Review of an antibody Fv designed against microsporidian transcription elongation factor 1 homolog

The starting design was an antibody Fv that sat against the strands and neighbouring loops of its target, transcription elongation factor 1 homolog from Microsporidia.

Target sequence: MGRKKTLRSKMKRKSAKSGLESRFNCPECSNENVVQCKVDKKINRGTAYCTVCNASFTCKINNLSQPIDVYSNWIDNLNENN

Starting design: VH: QVQLVQSGAEVKKPGSSVKVSCKASGGSLSDTAVSWVRQAPGQGLEWMGWILPIFGVPNYAQKFQGRVIITADESSNTAYMELNSLKSEDTAVYYCAKGPEIDDDYIESFDIFILGIWGQGTMVTVSS VL: DIVLTQTPLSLPVSLGDQASISCRSSQSVVYRNGNSFLHWYLQKPGQSPKLLIYKVSNRASGVPDRFSGSGSGTDFTLKISRVEAEDLGVYFCSQADFRTPLTFGAGTKLELK

Predicted complex (target, then binder):
Amino acid sequence: MGRKKTLRSKMKRKSAKSGLESRFNCPECSNENVVQCKVDKKINRGTAYCTVCNASFTCKINNLSQPIDVYSNWIDNLNENN
Amino acid sequence: QVQLVQSGAEVKKPGSSVKVSCKASGGSLSDTAVSWVRQAPGQGLEWMGWILPIFGVPNYAQKFQGRVIITADESSNTAYMELNSLKSEDTAVYYCAKGPEIDDDYIESFDIFILGIWGQGTMVTVSS
Amino acid sequence: DIVLTQTPLSLPVSLGDQASISCRSSQSVVYRNGNSFLHWYLQKPGQSPKLLIYKVSNRASGVPDRFSGSGSGTDFTLKISRVEAEDLGVYFCSQADFRTPLTFGAGTKLELK
């Protein structure tokens, strides 16, 4: 009886490559799929960057952080200040 | 403390190119944007462009579009600015500058463009 | 592009004077969260610029409390409560707008009378 891969297991494998860029919508200029996110675990930093309006956000990360976590932190920072 | 050390002064002829290096020590080049700013003798500061080294993506001031190439090499912790088709008006001190090291005080949009750390400057003289 | 206009361009002082330098932007530099990304730099003679004040009123590390920044919208001010010899040099304001990443004012030279 083979073990079925769950959706979470597939998502973990797809996101296991630290430092790969992902594309998201920009919270500043509202363009779709223009935000790139990268993590650098050597220096414990992640950066999100909009390729259209240059809006960007950098934050501390940990060993388990993924590019989407950087984007989520940016969105949370914007919501806290509003 | 992160320090930025630039390559030495250069004397160039009109029509040639110059490539200035900017090496970070004591920290990573890749944690913020790196800007290039020049200052002609007796003049103010003029922003030329920036790069996000983690992405390798530059953005150029319109005035320099087509003449400037800004790159970064993460493996050597070094950024470069190359200015082509030099004219006498390009005689200036060229600075690299980067955002401060990230902490709780610098966690907003555009904070990485606060130029907290500057290189010593590189004099480029363009004369015939 | 956002133009930053500094006044005065030259500010002669005696040591111990209070000094005030203005930076006016051609457009509002207020970000939607209420912050303004307006910064001040000092370039002492023969040196690279150094960050003094970031986001209008925040002193950079090691900057004495005699330096203060204020303002909003389009009008910003740098004040020095008691000028010391080490404060002489050229002061630049700058901004980063999401439409134009970085511009500088023309500078204000703080010099002895």
């Amino acid at each position: 009886m083979g073990r079925k891969k769950t959706l979470r297991s597939k998502m973990k494998r797809k996101s296991a490559k630290s430092g790969l860029e992902s594309r998201f919508n920009c919270p500043e200029c509202s363009n779709e799929n223009v935000v790139q996110c990268k993590v650098d675990k050597k220096i414990n930093r992640g950066t999100a960057y909009c390729t259209v309006c240059n809006a960007s956000f950098t934050c501390k990360i940990n060993n388990l952080s993924q590019p989407i976590d950087v984007y989520s932190n940016w969105i949370d920072n914007l919501n806290e200040n509003n | 403390q992160v320090q930025l050390v630039q390559s030495g002064a250069e004397v160039k002829k009109p029509g040639s190119s110059v490539k200035v290096s900017c090496k970070a020590s004591g920290g990573s080049l890749s944690d913020t944007a790196v800007s290039w700013v020049r200052q002609a003798p007796g003049q103010g500061l003029e922003w030329m462009g920036w790069i996000l080294p983690i992405f390798g993506v530059p953005n150029y001031a319109q005035k320099f579009q087509g003449r400037v190439i800004i790159t970064a090499d993460e493996s050597s912790n070094t950024a470069y600015m190359e200015l082509n088709s030099l004219k006498s008006e390009d005689t200036a001190v060229y600075y690299c500058a980067k955002g401060p090291e990230i902490d709780d005080d610098y966690i907003e949009s555009f904070d990485i463009f606060i130029l907290g750390i500057w290189g010593q400057g590189t004099m480029v003289t363009v004369s015939s | 592009d956002i133009v930053l206009t500094q006044t005065p361009l030259s500010l002669p002082v005696s040591l111990g004077d209070q000094a005030s330098i203005s930076c006016r932007s051609s457009q509002s530099v207020v970000y939607r969260n209420g912050n303004s990304f307006l910064h001040w730099y000092l370039q002492k003679p023969g040196q690279s610029p150094k960050l003094l004040i970031y986001k209008v009123s925040n002193r950079a590390s090691g900057v004495p409390d005699r330096f203060s920044g204020s303002g909003s919208g389009t009008d910003f001010t740098l004040k020095i409560s008691r000028v010391e010899a080490e404060d002489l040099g050229v002061y630049f304001c700058s901004q980063a707008d999401f439409r134009t990443p970085l511009t500088f004012g023309a500078g204000t030279k703080l010099e002895l009378k």

Numbering runs sequentially along each chain. Heavy-chain CDR-H2 rested on the target's strands, with Phe55 covering target Gln36, Cys37, Lys38, Thr47 and Tyr49. In CDR-H3, Ser109 hydrogen-bonded to target Glu28 and Trp74, while light-chain Tyr31 and Arg32 also held Glu28. All structures and mutation effects came from computational prediction rather than measurement. Each design was made from the template, the best sequence up to that point.

Design 1. With heavy-chain Ser109Tyr and light-chain Arg32Glu and Phe98Trp in the sequence, predicted affinity fell. Trp98 packed more broadly in CDR-L3, but Tyr109 lost the serine's hydrogen bonds and Glu32 gave up the salt bridge to target Glu28. Replacing two partners of that carboxylate, one with a like charge, plausibly outweighed the packing.

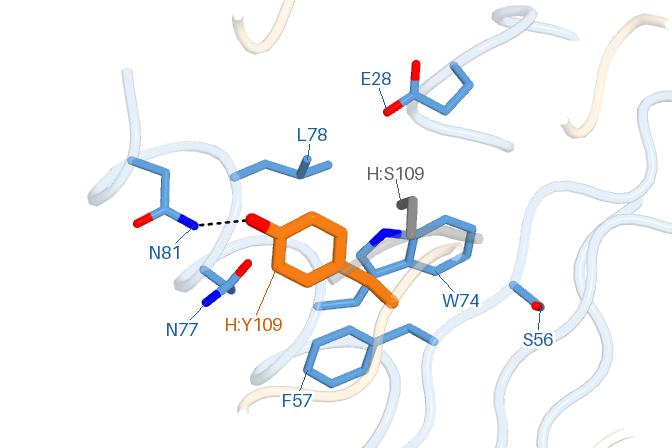
Heavy-chain Ser109Tyr near target Glu28, Ser56, Phe57 and Trp74, with the old side chain gray, the new one orange and target residues blue. These views use one predicted model apiece and draw its polar contacts as dashes; only those that persist from model to model count as bonds in the text.

Design 2. Heavy-chain Asp103Gln gave a binder modelled to be about as tight as the template. This CDR-H3 aspartate had only grazed target Lys60, and glutamine made no lasting contact, so there was apparently little to lose.

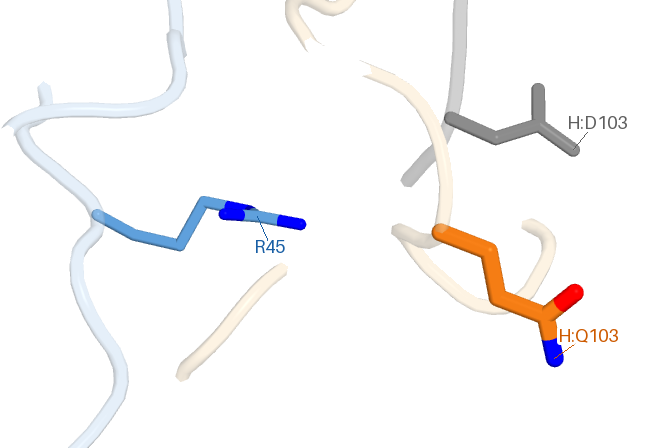
Heavy-chain Asp103Gln near target Arg45, with the old binder superposed on the new pose.

Design 3. When heavy-chain Asp105Glu and Glu108Thr went in, the template was predicted to be outperformed. Glu105 formed a main-chain hydrogen bond with target Lys60, and Thr108 settled against target Phe57, a ring better suited to threonine than to a carboxylate. Heavy-chain Tyr106 gained a bond to target Asn77, and Ser109 exchanged target Trp74 for the backbone of Ser56. CDR-H3 seemed better seated along the strand, and both mutations were kept.

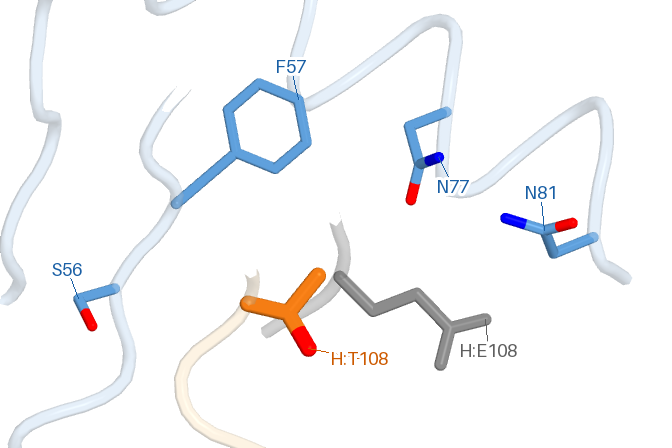
Heavy-chain Glu108Thr with target Ser56, Phe57, Asn77 and Asn81.

Design 4. Heavy-chain Ile107Tyr, compared with the template, was predicted to enhance affinity. Isoleucine had paired with target Thr58 through the backbone. Tyrosine kept that bond and packed against target Thr58 and Arg45, as a flat ring can against arginine. Heavy-chain Ile102 and Asp104 also gained backbone bonds to Arg45, suggesting that the whole loop benefited. This became the template.

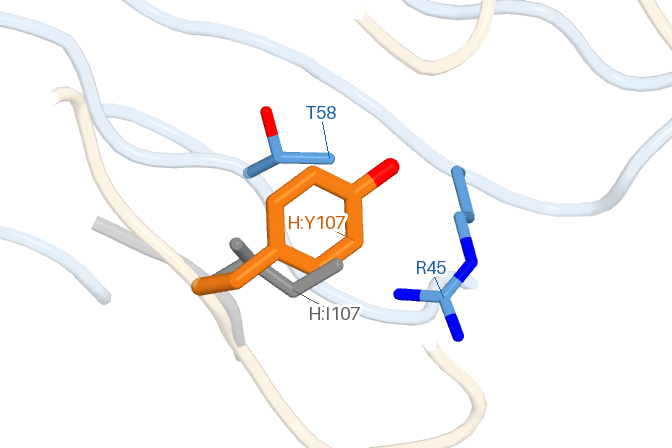
Heavy-chain Ile107Tyr with target Arg45 and Thr58.

Design 5. The heavy-chain Ile112Tyr variant was expected to bind more weakly. Where isoleucine had brushed target Ser56, tyrosine hydrogen-bonded to both Ser56 and Thr58. However, heavy-chain Ser109 lost a backbone bond to target Ser56, and light-chain Phe98 lost one to target Asn54. The larger ring may have gained its contacts by displacing others.

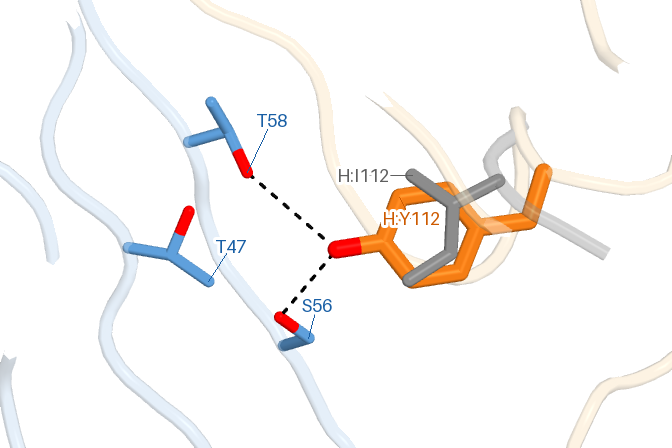
Heavy-chain Ile112Tyr with target Thr47, Ser56 and Thr58.

Design 6. Once heavy-chain Glu105Gln was in place, computed affinity was essentially unchanged. Glutamine reproduced both the backbone bond and the packing with target Lys60, so the negative charge appeared dispensable in this template.

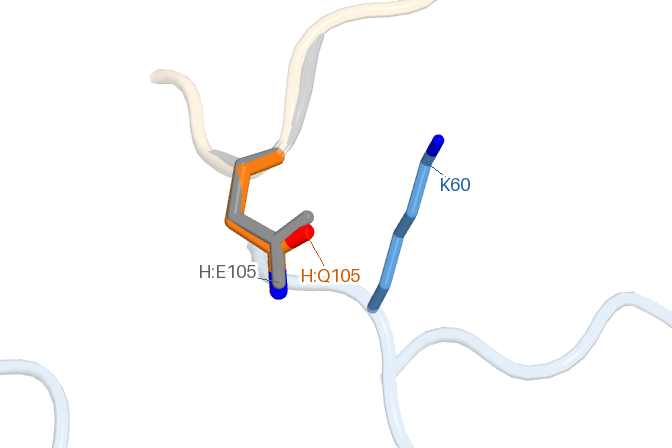
Heavy-chain Glu105Gln with target Lys60.

Design 7. Heavy-chain Asp31Asn and Ile102Leu with light-chain Phe98Arg gave a binder predicted to be looser than the template. Asn31 packed on target Ile43, but Leu102 lost the backbone bond to target Arg45. Arg98 kept its bond to target Asn54 without the ring's packing on Glu28, Asn54 and Ala55. A salt bridge between heavy-chain Asp103 and target Lys60 also disappeared, and no single cause could be separated.

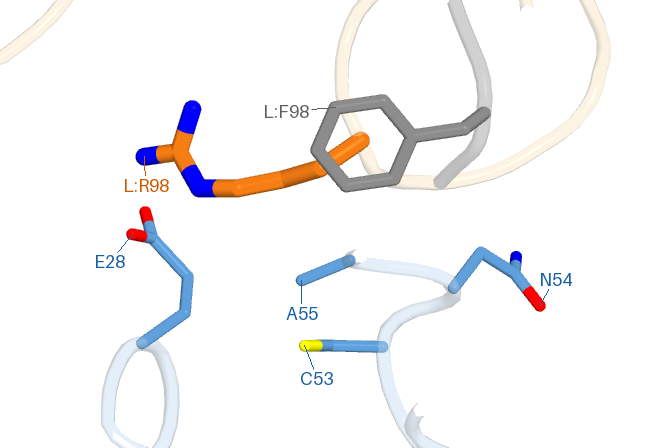
Light-chain Phe98Arg with target Glu28, Cys53, Asn54 and Ala55.

Design 8. With heavy-chain Ser30Lys, the template was predicted to be roughly matched. Lysine in CDR-H1 turned a glancing contact with target Asp40 into a salt bridge. Such pairs at an interface's edge often barely repay the cost of shedding water, which may explain the result.

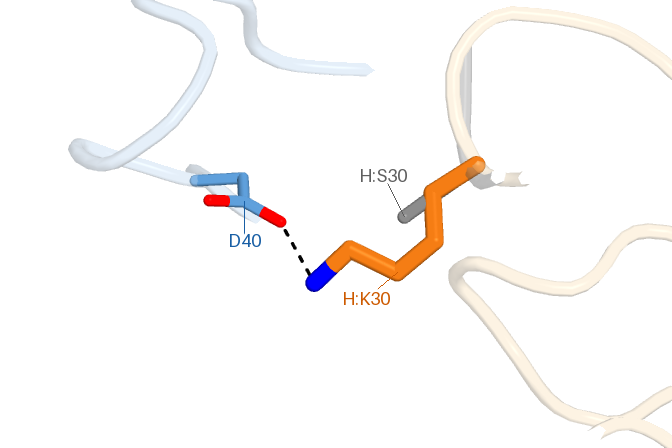
Heavy-chain Ser30Lys with target Asp40.

Design 9. Heavy-chain Asp31Ser and Ile112Leu were predicted to reduce affinity. Before and after, position 31 only skimmed target Ile43 and position 112 only skimmed target Ser56. The contacts did not explain the drop.

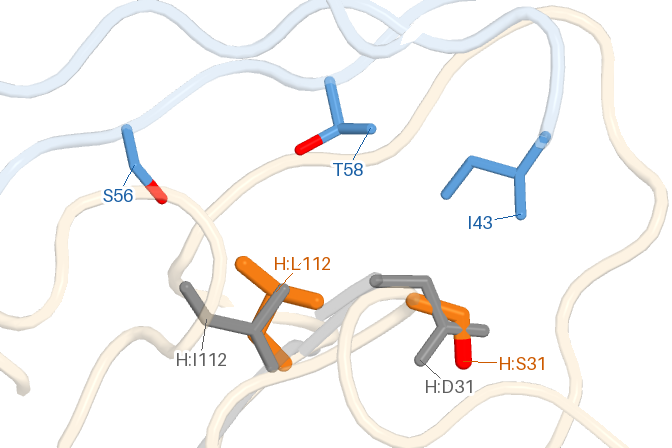
Heavy-chain Ile112Leu and Asp31Ser with target Ile43, Ser56 and Thr58.

Design 10. The variant carrying heavy-chain Trp50Phe, Glu105Asp and Ser109Asp was expected to show weaker binding. Asp105 gained a salt bridge to target Lys60, although heavy-chain Asp103 lost its own. The smaller Phe50 drew away from target Asn54. Asp109 kept the main-chain pairing with target Ser56 but lost the serine's other bonds and sat close to target Glu28, where repulsion was a likely cost.

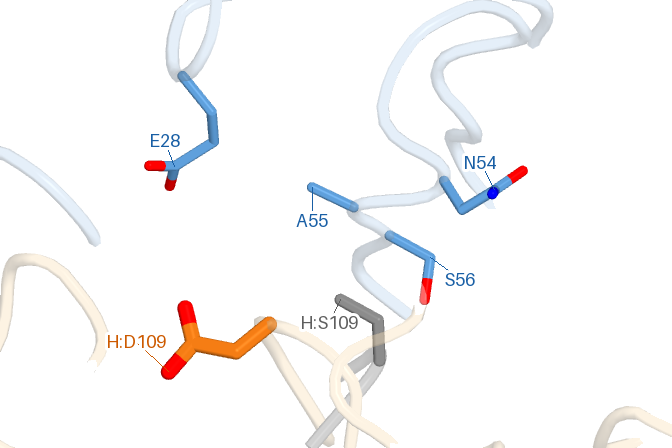
Heavy-chain Ser109Asp with target Glu28, Asn54, Ala55 and Ser56.

Design 11. After heavy-chain Ile102Ala and Asp103Gln and light-chain Phe98Arg were introduced, predicted affinity was far lower. Arg98 formed a salt bridge with target Glu28 but lacked the ring's packing on Asn54 and Ala55. Heavy-chain positions 102 and 104 lost their bonds to target Arg45, and Gln103 lost the bridge to target Lys60. Asp103Gln had been tolerated in design 2, but that template had no such bridge to lose.

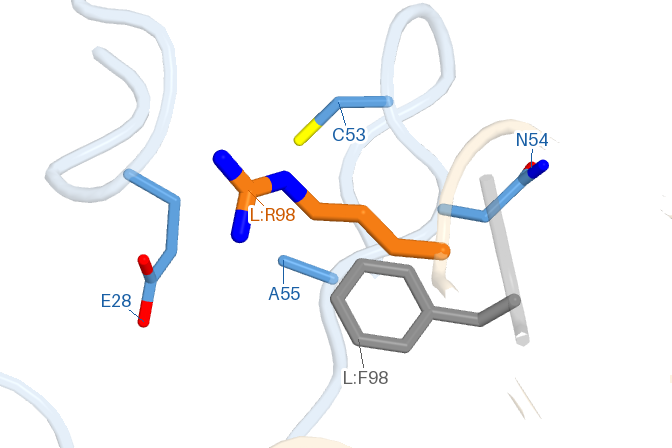
Light-chain Phe98Arg with target Glu28, Cys53, Asn54 and Ala55.

Design 12. Heavy-chain Asp31Ala and Asp104Pro with light-chain Phe98Glu produced a much looser binder in the model. Ala31 remained marginal, while Pro104 lost the backbone bond to target Arg45, perhaps because proline restricted the loop. Glu98 abandoned the ring's contacts with target Glu28, Asn54 and Ala55, as might be expected of an acid placed near another acid.

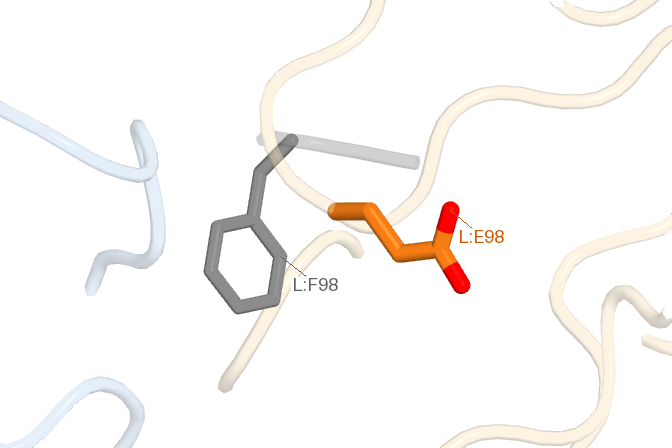
Light-chain Phe98Glu, with the old binder superposed on the new pose and no target residue near enough to draw.

Design 13. Against heavy-chain Ser28Asn, Asp103Glu and Tyr106Phe, the template remained the better predicted binder. Asn28 packed on target Ile43 as serine had. Glu103 kept the charge yet lost the bridge to target Lys60, and Phe106 kept its packing but had no hydroxyl to bond with target Asn77. Either polar loss could have mattered.

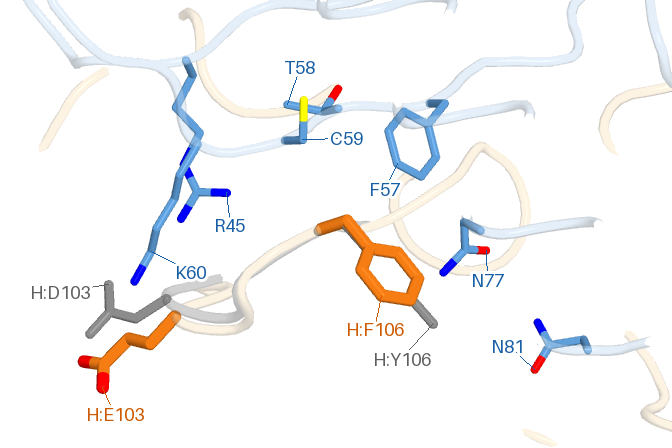
Heavy-chain Tyr106Phe and Asp103Glu with target Arg45, Phe57, Cys59, Lys60 and Asn77.

Design 14. Light-chain Arg99Val was predicted to lower affinity. The CDR-L3 arginine had lightly touched target Glu28 and Cys53, whereas valine reached only Cys53. Removing a positive charge near Glu28 may have hurt, though such faint contacts offered little evidence.

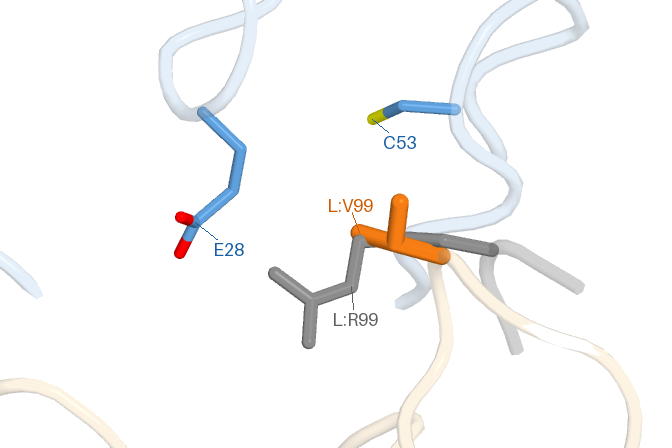
Light-chain Arg99Val with target Glu28 and Cys53.

Design 15. The variant with heavy-chain Asp31Val and light-chain Arg32Lys was expected to bind on par with the template. Val31 stayed peripheral, and Lys32 kept the charge but not the salt bridge to target Glu28. Heavy-chain Ile102 and Tyr107 also lost contacts with target Arg45, while packing was gained on target Cys53, Ser56 and Phe57. Those Arg45 losses alone therefore seemed insufficient to explain the earlier declines.

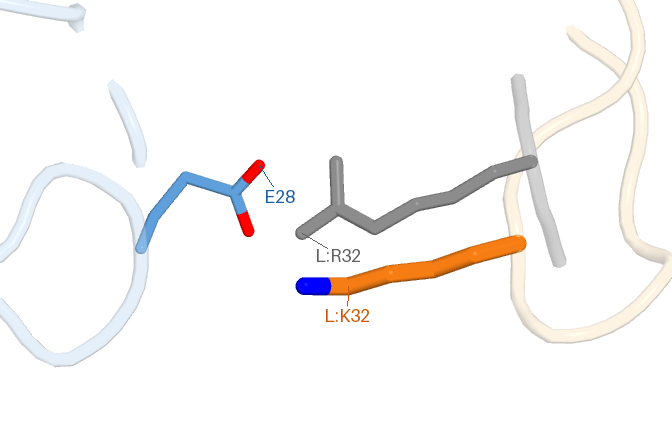
Light-chain Arg32Lys with target Glu28.

Design 16. With heavy-chain Ile54Leu, Gly99Arg and Tyr106Trp, predicted affinity rose. Leu54 still held target Lys38 but no longer packed on Thr47, and Arg99 made no persistent target contact. Trp106 retained the tyrosine's contacts with target Phe57, Cys59 and Asn77, and extended to the C-terminal Glu80, Asn81 and Asn82. Heavy-chain Glu105 also gained a salt bridge to target Lys60. The larger indole was the most plausible contributor, although it was never tested alone. All three mutations were kept.

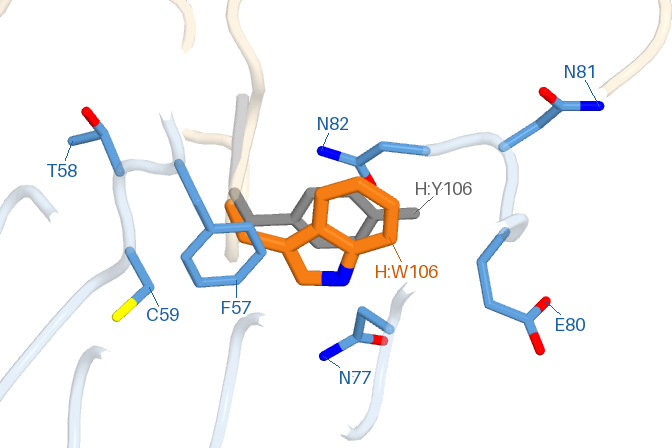
Heavy-chain Tyr106Trp with target Phe57, Cys59, Asn77, Glu80, Asn81 and Asn82.

Design 16 was the best overall, with a confidently modelled interface and far better predicted binding than the start. It carried heavy-chain Ile54Leu, Gly99Arg, Asp105Glu, Tyr106Trp, Ile107Tyr and Glu108Thr.

Final design: VH: QVQLVQSGAEVKKPGSSVKVSCKASGGSLSDTAVSWVRQAPGQGLEWMGWILPLFGVPNYAQKFQGRVIITADESSNTAYMELNSLKSEDTAVYYCAKRPEIDDEWYTSFDIFILGIWGQGTMVTVSS VL: DIVLTQTPLSLPVSLGDQASISCRSSQSVVYRNGNSFLHWYLQKPGQSPKLLIYKVSNRASGVPDRFSGSGSGTDFTLKISRVEAEDLGVYFCSQADFRTPLTFGAGTKLELK

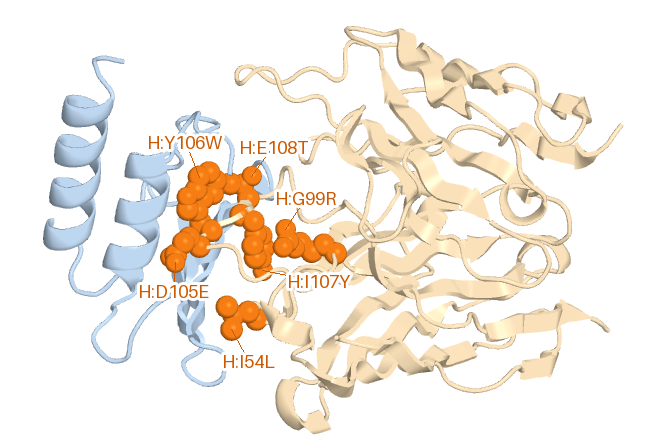
The final complex, with the target pale blue, the binder pale orange and side chains that differ from the start as orange spheres.

The predictions favored a CDR-H3 paired backbone to backbone with target Ser56, Thr58 and Lys60. Along the heavy chain, this went with aspartate at 103 beside target Lys60, glutamate or glutamine at 105, a large aromatic able to hydrogen-bond at 106, tyrosine at 107 and a small, uncharged serine at 109. Tyr107 was the only gain isolated by a single mutation. CDR-H2 supplied hydrophobic cover for target Lys38 and Tyr49, chiefly through heavy-chain Phe55, which was never varied.

On the light chain, the models favored positive residues at 32 and 99 and Tyr31 around target Glu28, with Phe98 against target Asn54 and Ala55. They disfavored tyrosine at heavy-chain 112 and, on evidence from combined mutations, acids near target Glu28, charge at light-chain 98 and proline at heavy-chain 104. New hydrogen bonds or salt bridges brought no predicted benefit when they lay at the rim or came at the expense of existing backbone bonds.